Minibinder variants against a nitroreductase domain-containing protein

The target is a eukaryotic nitroreductase domain-containing protein, possibly a single domain of it: MIRSLLFISALIASSVNSLAFTNPATLRRSVARFTDAPVDSTVVDAALEAAILAPNHFMSEPWRFYIPGPQTTASLCNLNPEKTKMFEKVPNWLVVTMKSENEKHSKLWLEDLSAVSCAVQNFMTSLAGEGVGSKWMTGALGSPPEAILGTVKAGEGEELVAAVWFGIPEKELEGAKAPPRKLGVAGTLTKLD

The starting minibinder is: NKEEKKEIAKEVMEEALEYVKAYEVDEKVIEKLEKYMDKYLKKLAESDDFKKVLSKFVVDISEDEDFDDNIYMAAEYVEDMIDYKIKKKLG

A model of the two together, with the target as the first chain:
């Protein structure tokens, strides 16, 4: 009797949460400050499964993913001595590369890069749907791409696309406001006959 | 030269400040951010190693608990854009 009531309550709560969250993209924010709480490995696995659903030309699967353990993470943090202590506060990293056999800046190379970028966004959006914050790190790492590639022992022909920081955010994602868009949809959409 | 670098940095910092103000941030937090910007504007004018100064600016912002992630992102914008504009103008 009691177990049946708890089960029904859980189903109702799940339905209400589903109605309250129409799009995880509205929850995804660049988050750089995380708690020490662990991220459940099943959540990370699901986010990687979401990542590989990205459209890709000829099923090339040009993405490669590296999850550093503690030693590799320490090495990544030390690549930029000016920011080592800041980087050490980040609990989880994902390094994402592109393995493309196409000539750089060619049409097919650009399609591979687009596919990997979509995979990274899918990963981050999947995390946000589970309350996990993330940030796509760019030049702010301050390290040459080859140093990062060497540190994660990337294969020959791989190019760095992203380092993604992730973890349980210090402030919940729900209610966080995105930076205002200057053009918005109205400024970037043209409806044609 | 040093005056050109200072002017570039001042312009970029003012843009970042306007970005932060769009979030309805507490006035005390805005005043604190302005103090950091003034401090590092002076350091940029005095230093030949402006990349190190910019990195320190970002680190200091990241460590201040009064600043949220949006202000941290504004600090990264300042670092990247000043570096970009100085390289573009000075070669």
């Amino acid at each position: 009797m009691i177990r049946s009531l708890l089960f029904i309550s859980a189903l109702i709560a799940s339905s209400v949460n589903s109605l309250a969250f129409t799009n995880p993209a509205t929850l995804r924010r660049s988050v750089a400050r995380f708690t020490d709480a662990p991220v459940d490995s099943t959540v990370v696995d699901a986010a990687l499964e979401a990542a590989i659903l990205a459209p890709n030309h000829f099923m090339s699967e040009p993405w490669r993913f590296y999850i550093p353990g503690p030693q590799t993470t320490a090495s990544l943090c030390n690549l930029n001595p000016e920011k080592t202590k800041m980087f050490e506060k980040v609990p989880n990293w994902l390094v994402v590369t592109m393995k493309s056999e196409n000539e750089k800046h060619s049409k097919l190379w650009l399609e591979d890069l687009s596919a990997v970028s979509c995979a990274v966004q899918n990963f981050m959006t999947s995390l946000a749907g589970e309350g996990v914050g993330s940030k796509w790190m760019t030049g702010a790492l301050g390290s040459p791409p080859e140093a990062i590639l060497g540190t994660v022992k990337a294969g020959e022909g791989e190019e760095l696309v992203a380092a993604v920081w992730f973890g349980i955010p210090e402030k919940e994602l729900e209610g966080a406001k995105a930076p205002p868009r200057k053009l918005g949809v109205a400024g970037t959409l043209t409806k044609l006959d | 030269n040093k005056e050109e670098k200072k002017e570039i940095a001042k312009e970029v910092m003012e843009e970042a400040l306007e970005y932060v103000k769009a979030y309805e941030v507490d006035e005390k937090v805005i005043e604190k951010l302005e103090k950091y910007m003034d401090k590092y504007l002076k350091k940029l004018a005095e230093s030949d190693d402006f990349k190190k100064v910019l990195s320190k600016f970002v680190v200091d912002i990241s460590e201040d608990e009064d600043f949220d992630d949006n202000i941290y992102m504004a600090a990264e914008y300042v670092e990247d854009m000043i570096d970009y504009k100085i390289k573009k103008k000075l070669g």

All structures and binding outcomes here are computed predictions, and none has been measured.

The first variant changes binder Lys89 to Glu, at a helix 4 position with no stable contact with the target. Predicted binding is about the same, and the starting design remains the running best. Glu89 makes no lasting contact either, which probably explains why the charge reversal matters so little.

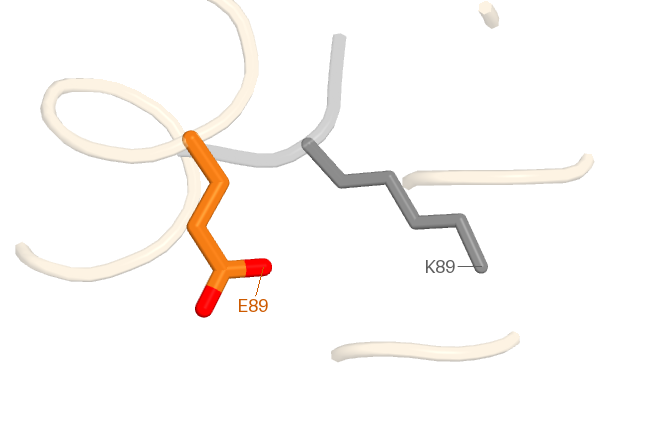
Binder Lys89 to Glu, with the old side chain gray and the new one orange; target residues, blue in close-ups, are too distant to appear here. The close-ups each come from a single predicted structure, whose polar contacts are dashed; the description keeps to bonds found in a majority of the models.

The next variant combines Val59 to Tyr with Glu63 to Met in binder helix 3. Val59 rests against target Lys83, while Glu63 only grazes target Arg33 and Lys89. The pair is predicted to weaken binding and is dropped. The binder can no longer be placed reliably on the target, so no contacts explain the loss, and neither edit can be singled out.

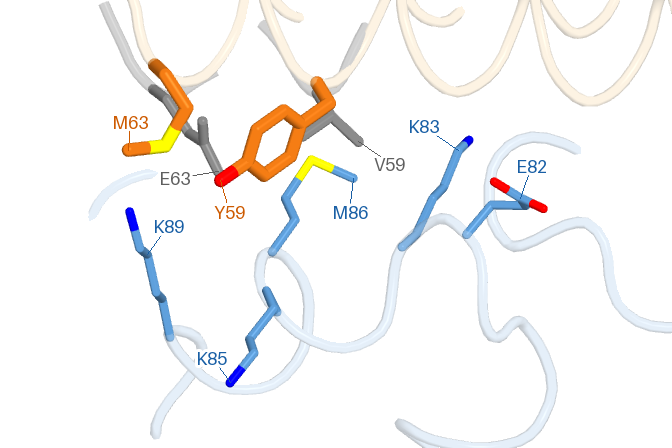
Binder Val59 to Tyr and Glu63 to Met, with target Glu82, Lys83, Lys85, Met86 and Lys89.

Binder Asp64 to Gln comes together with Glu79 to Tyr. The backbone of Asp64 hydrogen-bonds to target Arg33, and Glu79 forms a salt bridge with target Lys83. Predicted binding weakens, and the starting design stays. The bound arrangement is uncertain. Removing the charge partner of Lys83 is a plausible cause, but this variant does not separate the edits.

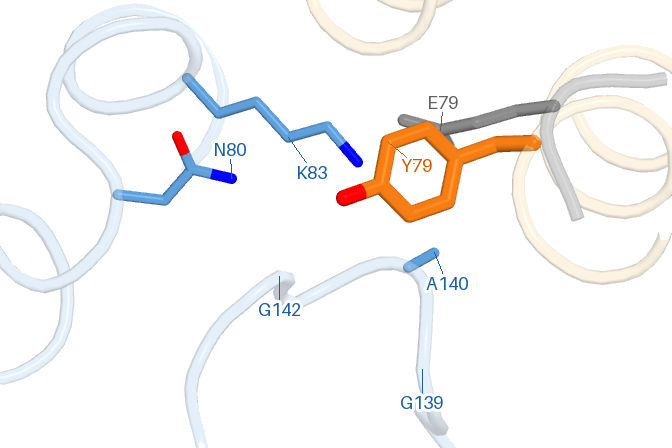
Binder Glu79 to Tyr, with target Asn80, Lys83, Gly139, Ala140 and Gly142.

Met73 to Asn replaces a side chain on binder helix 4 that lies against target Ser30. The edit is predicted to strengthen binding, and this variant becomes the running best. Asn73 hydrogen-bonds to the backbone of Ser30 and to target Lys135, while binder Asp69 settles against target Ala32. A short amide probably suits this polar spot because it satisfies groups that methionine leaves unpaired.

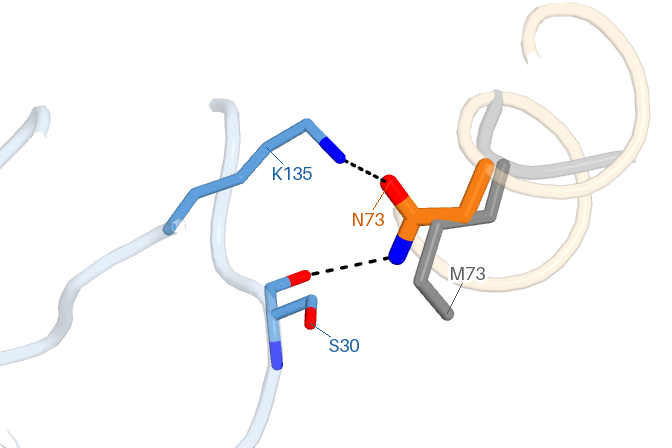
Binder Met73 to Asn, with target Ser30 and Lys135.

With Asn73 carried forward, Tyr19 to Phe removes the hydroxyl from a ring on binder helix 1 that contacts target Pro179. Predicted binding holds level, and the edit is not kept. Phe19 meets the same proline, suggesting that the ring is enough for this contact.

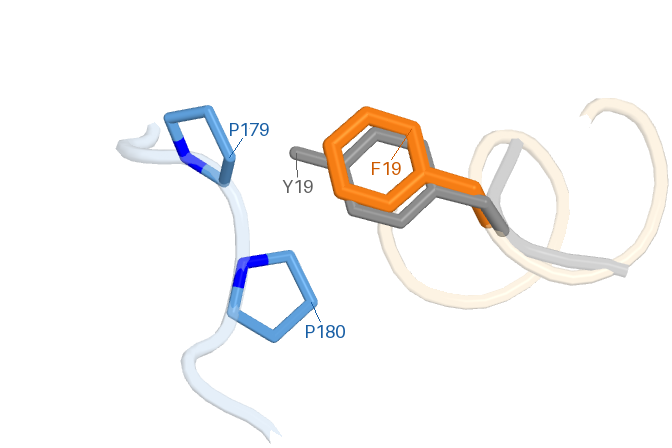
Binder Tyr19 to Phe, with target Pro179 and Pro180.

One turn along, binder Tyr23 to Asp replaces a ring that covers target Ala178, Pro179 and Pro180. There is little change in predicted binding, and Tyr23 stays. Asp23 only skims target Lys177 through Pro180, so close packing here appears dispensable in this design.

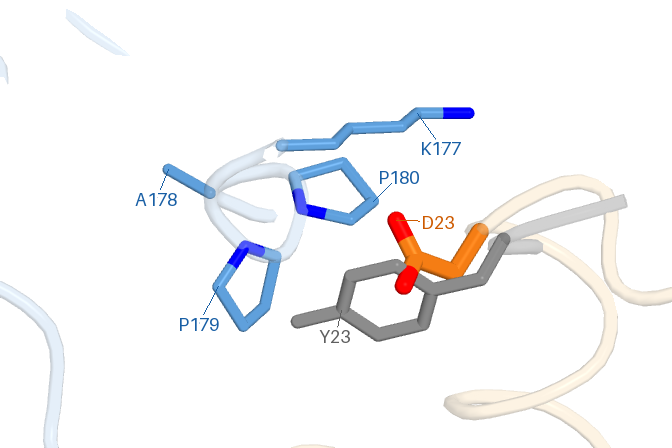
Binder Tyr23 to Asp, with target Lys177 through Pro180.

Binder Tyr23 to Leu exchanges that same ring, on target Ala178 through Pro180, for a branched aliphatic side chain. Modelled binding is about equal, and the running best stands. Leu23 retains contact with Pro179 alone, again suggesting a tolerant position.

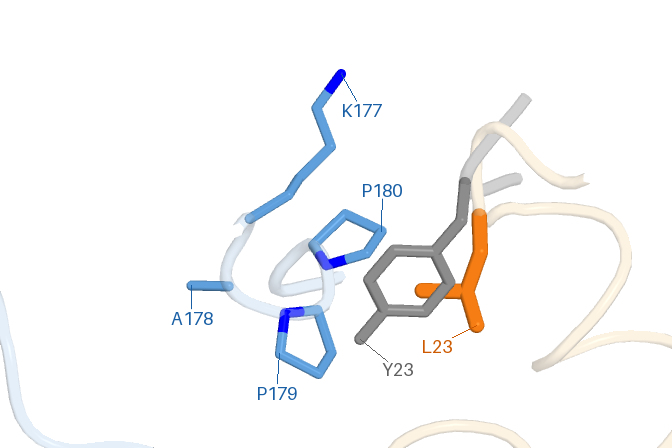
Binder Tyr23 to Leu, with target Lys177 through Pro180.

Ser55 to Phe enlarges a residue on binder helix 3 that sits against target Glu82. This is predicted to weaken binding and is set aside. Phe55 contacts target Glu82 and Lys83, binder Asp69 gains a salt bridge with target Arg33, and binder Asn70 reaches target Pro179 and the Lys177 backbone. However, binder Val58 and Val59 lose their hold on target Met86 and Lys83, respectively, and binder Asp64 loses its backbone bond to Arg33. The bulky ring may shift helix 3 at a cost that the new contacts do not repay.

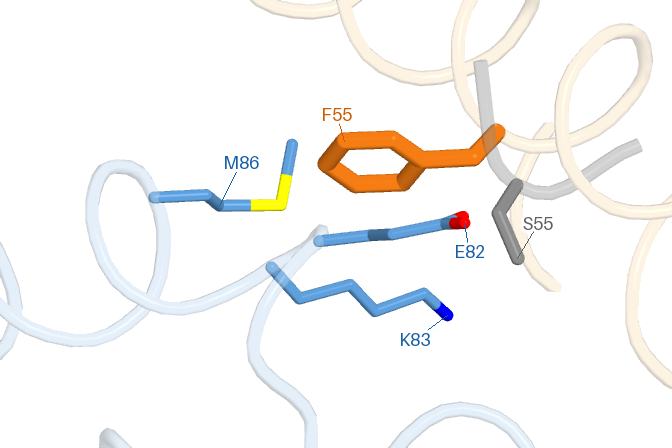
Binder Ser55 to Phe, with target Glu82, Lys83 and Met86.

Asp64 to Asn neutralizes the binder loop residue whose backbone bonds to target Arg33. Predicted binding is essentially unchanged, and Asp64 is retained. Asn64 only brushes Arg33, while binder Asp80 gains a hydrogen bond to target Thr138. The two changes may offset each other, or both may be minor.

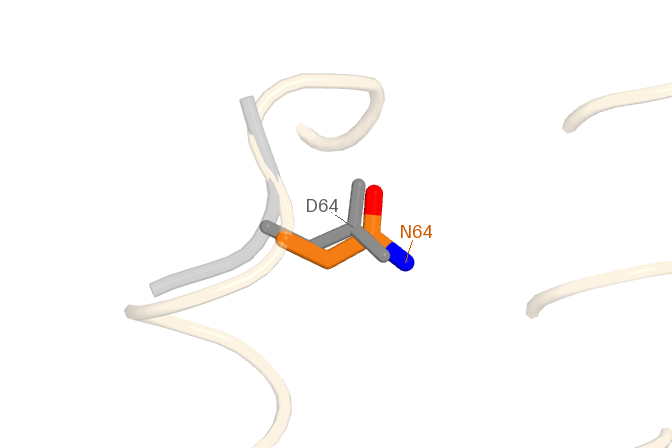
Binder Asp64 to Asn, with no target residue near enough to draw.

Binder Tyr19 to Phe returns alongside Asp49 to Asn. Tyr19 leans on target Pro179, and Asp49 lies in a loop without consistent target contact. The combination is neutral for predicted binding and is not carried forward. Phe19 keeps the proline contact and Asn49 stays unengaged. Binder Asn70 gains a hydrogen bond to the backbone of target Lys177, with no evident net benefit.

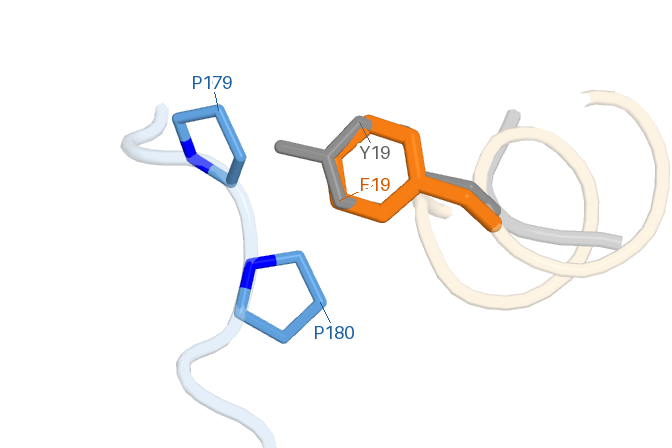
Binder Tyr19 to Phe in the paired variant, with target Pro179 and Pro180.

Tyr72 to Ile shortens a side chain on binder helix 4 that touches target Ala32, Met86 and Lys135. Binding is predicted to strengthen, so Ile72 joins Asn73 in the running best. Ile72 nestles against target Ala32 and Arg33, although binder Ile61 loses its backbone bond to Arg33. The compact hydrophobic group may fit this target loop better than the ring does, but the contacts alone do not establish why.

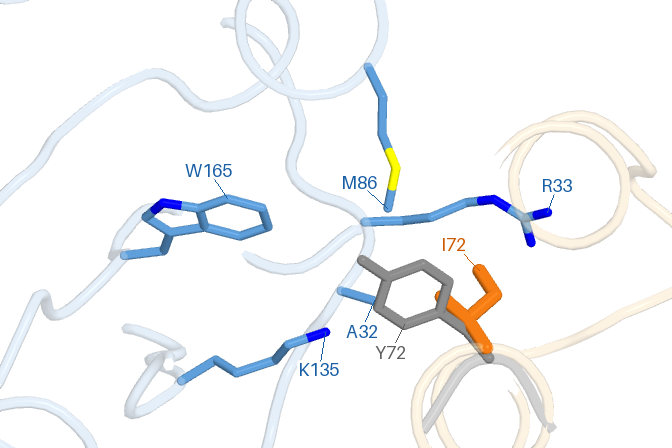
Binder Tyr72 to Ile, with target Ala32, Arg33, Met86, Lys135 and Trp165.

Glu76 to Met, also on binder helix 4, replaces an acid that pairs with target Lys135 and touches target Ala140. Predicted binding stays about where it was, and Glu76 remains. Met76 lies among target Lys135, Met137, Ala140 and Trp165, so wider nonpolar contact may compensate for the missing salt bridge.

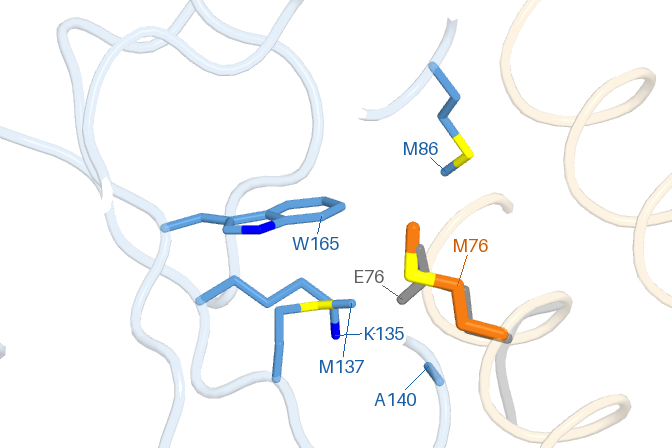
Binder Glu76 to Met, with target Met86, Lys135, Met137, Ala140 and Trp165.

Another variant joins binder Tyr23 to Trp with Ser62 to Glu. Tyr23 lies along target Ala178 through Pro180, while Ser62, on helix 3, touches target Met86 and bonds through its backbone to target Arg33. Together the edits are predicted to strengthen binding, and both enter the running best. Trp23 rests on Pro179 and Pro180, while binder Ala22 loosens from Pro180. Glu62 preserves the serine's contacts and adds a salt bridge to target Lys89. Given the earlier tolerance at position 23, that bridge is a plausible contributor, but neither edit is tested alone.

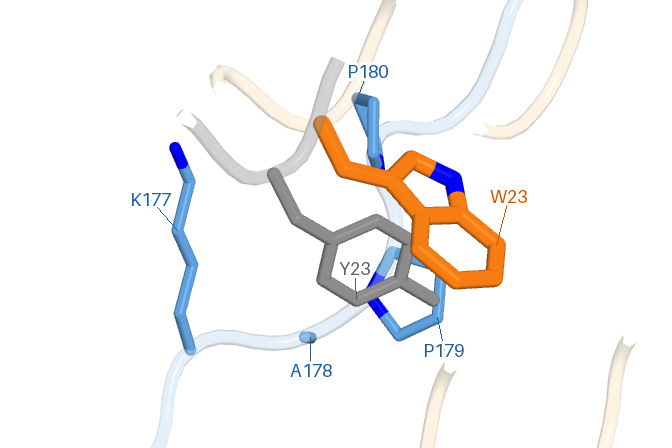
Binder Tyr23 to Trp, with target Lys177 through Pro180.

Asp69 to Val alters a residue on binder helix 4 that contacts target Val31 and Ala32 and hydrogen-bonds to the backbone of Ala32 and Arg33. The edit is predicted to weaken binding greatly and is rejected. Val69 still touches target Ser30 through Ala32, but its side chain cannot accept hydrogen bonds. Binder Ile72 also loses contact with Ala32 and Arg33, and binder Asn73 loses its bond to Ser30. The aspartate probably anchors this target loop where its neighbors on the helix can reach it.

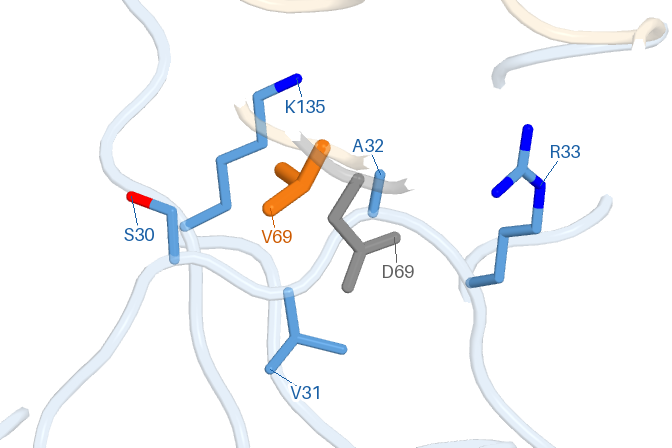
Binder Asp69 to Val, with target Ser30 through Arg33 and Lys135.

Val59 to Glu puts a charge on binder helix 3, where the valine now has only glancing contact with target Glu82, Lys83 and Met86. Weaker binding is predicted, and Val59 stays. Glu59 merely brushes target Lys85, while binder Ser55 and Val58 lose contact with Glu82 and Lys83, respectively. The longer, charged side chain may unsettle the helix. A preference for a small residue would also fit the earlier Tyr59 variant, though that one carries a second edit.

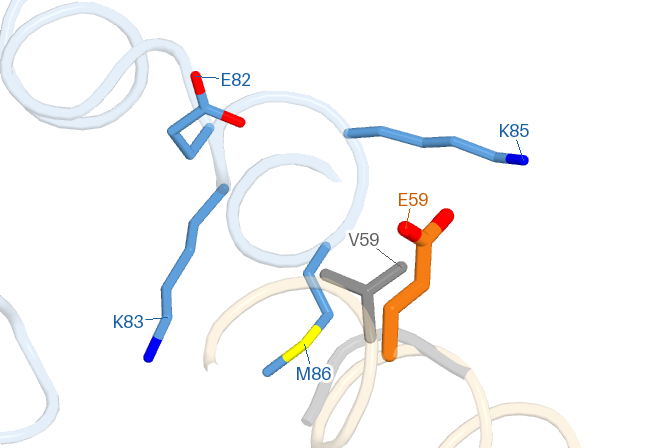
Binder Val59 to Glu, with target Glu82, Lys83, Lys85 and Met86.

Binder Ala22 to Ile is paired with Glu65 to Gln. Ala22, on helix 1, just reaches target Pro180, and Glu65, in a loop, lightly touches target Arg33. Predicted binding shows no clear change, and neither edit is kept. Ile22 still only grazes Pro180, and Gln65 skims target Arg33 and Glu170, suggesting that both positions are peripheral.

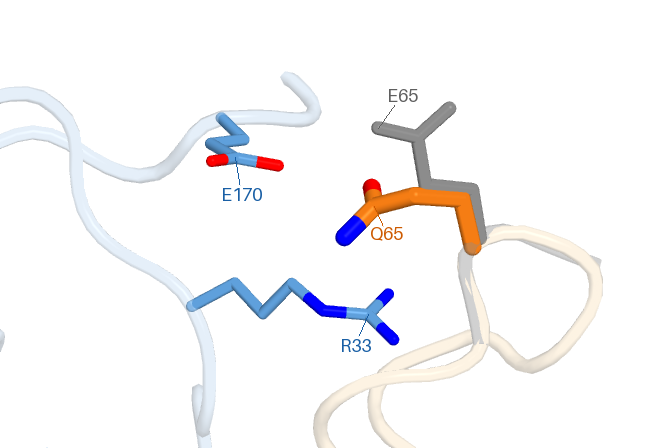
Binder Glu65 to Gln, with target Arg33 and Glu170.

The overall best design carries Tyr23 to Trp, Ser62 to Glu, Tyr72 to Ile and Met73 to Asn. Its interface is modelled with confidence, and it is predicted to bind far more strongly than the start.

Its sequence is: NKEEKKEIAKEVMEEALEYVKAWEVDEKVIEKLEKYMDKYLKKLAESDDFKKVLSKFVVDIEEDEDFDDNIINAAEYVEDMIDYKIKKKLG

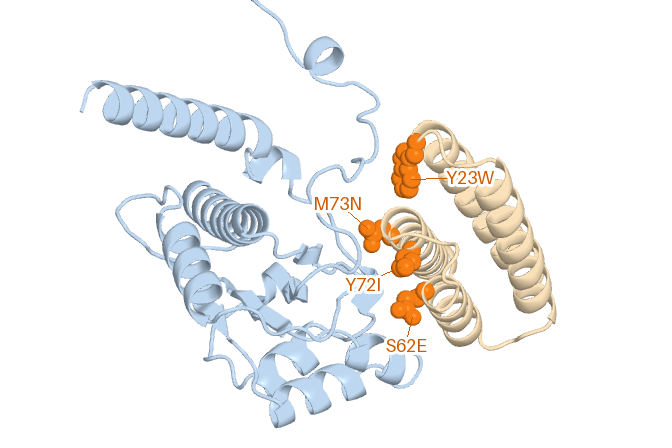
The final complex, with the target pale blue, the binder pale orange and the side chains that differ from the start as orange spheres.

The predictions favor, above all, a binder whose helix 4 matches the target loop from Ser30 to Arg33. That means short polar side chains that bond to the loop's backbone, Asp69 and Asn73, with a compact hydrophobic residue, Ile72, beside them. The binder backbone at positions 62, 64 and 67 also engages target Arg33.

Around this core, the favored design sets acids against target lysines: binder Glu24 with Lys177, Glu62 with Lys89, Glu76 with Lys135 and Glu79 with Lys83. Their individual value is unresolved, and methionine serves about as well at 76. Binder positions 19 and 23 offer rings to the target's Pro179 and Pro180 segment, but both tolerate substitution.

The predictions argue against bulk at binder position 55 and an acid at 59, where small side chains appear to keep helix 3 seated along target Glu82, Lys83 and Met86. They argue most strongly against trading the hydrogen bonds of binder Asp69 for nonpolar contact.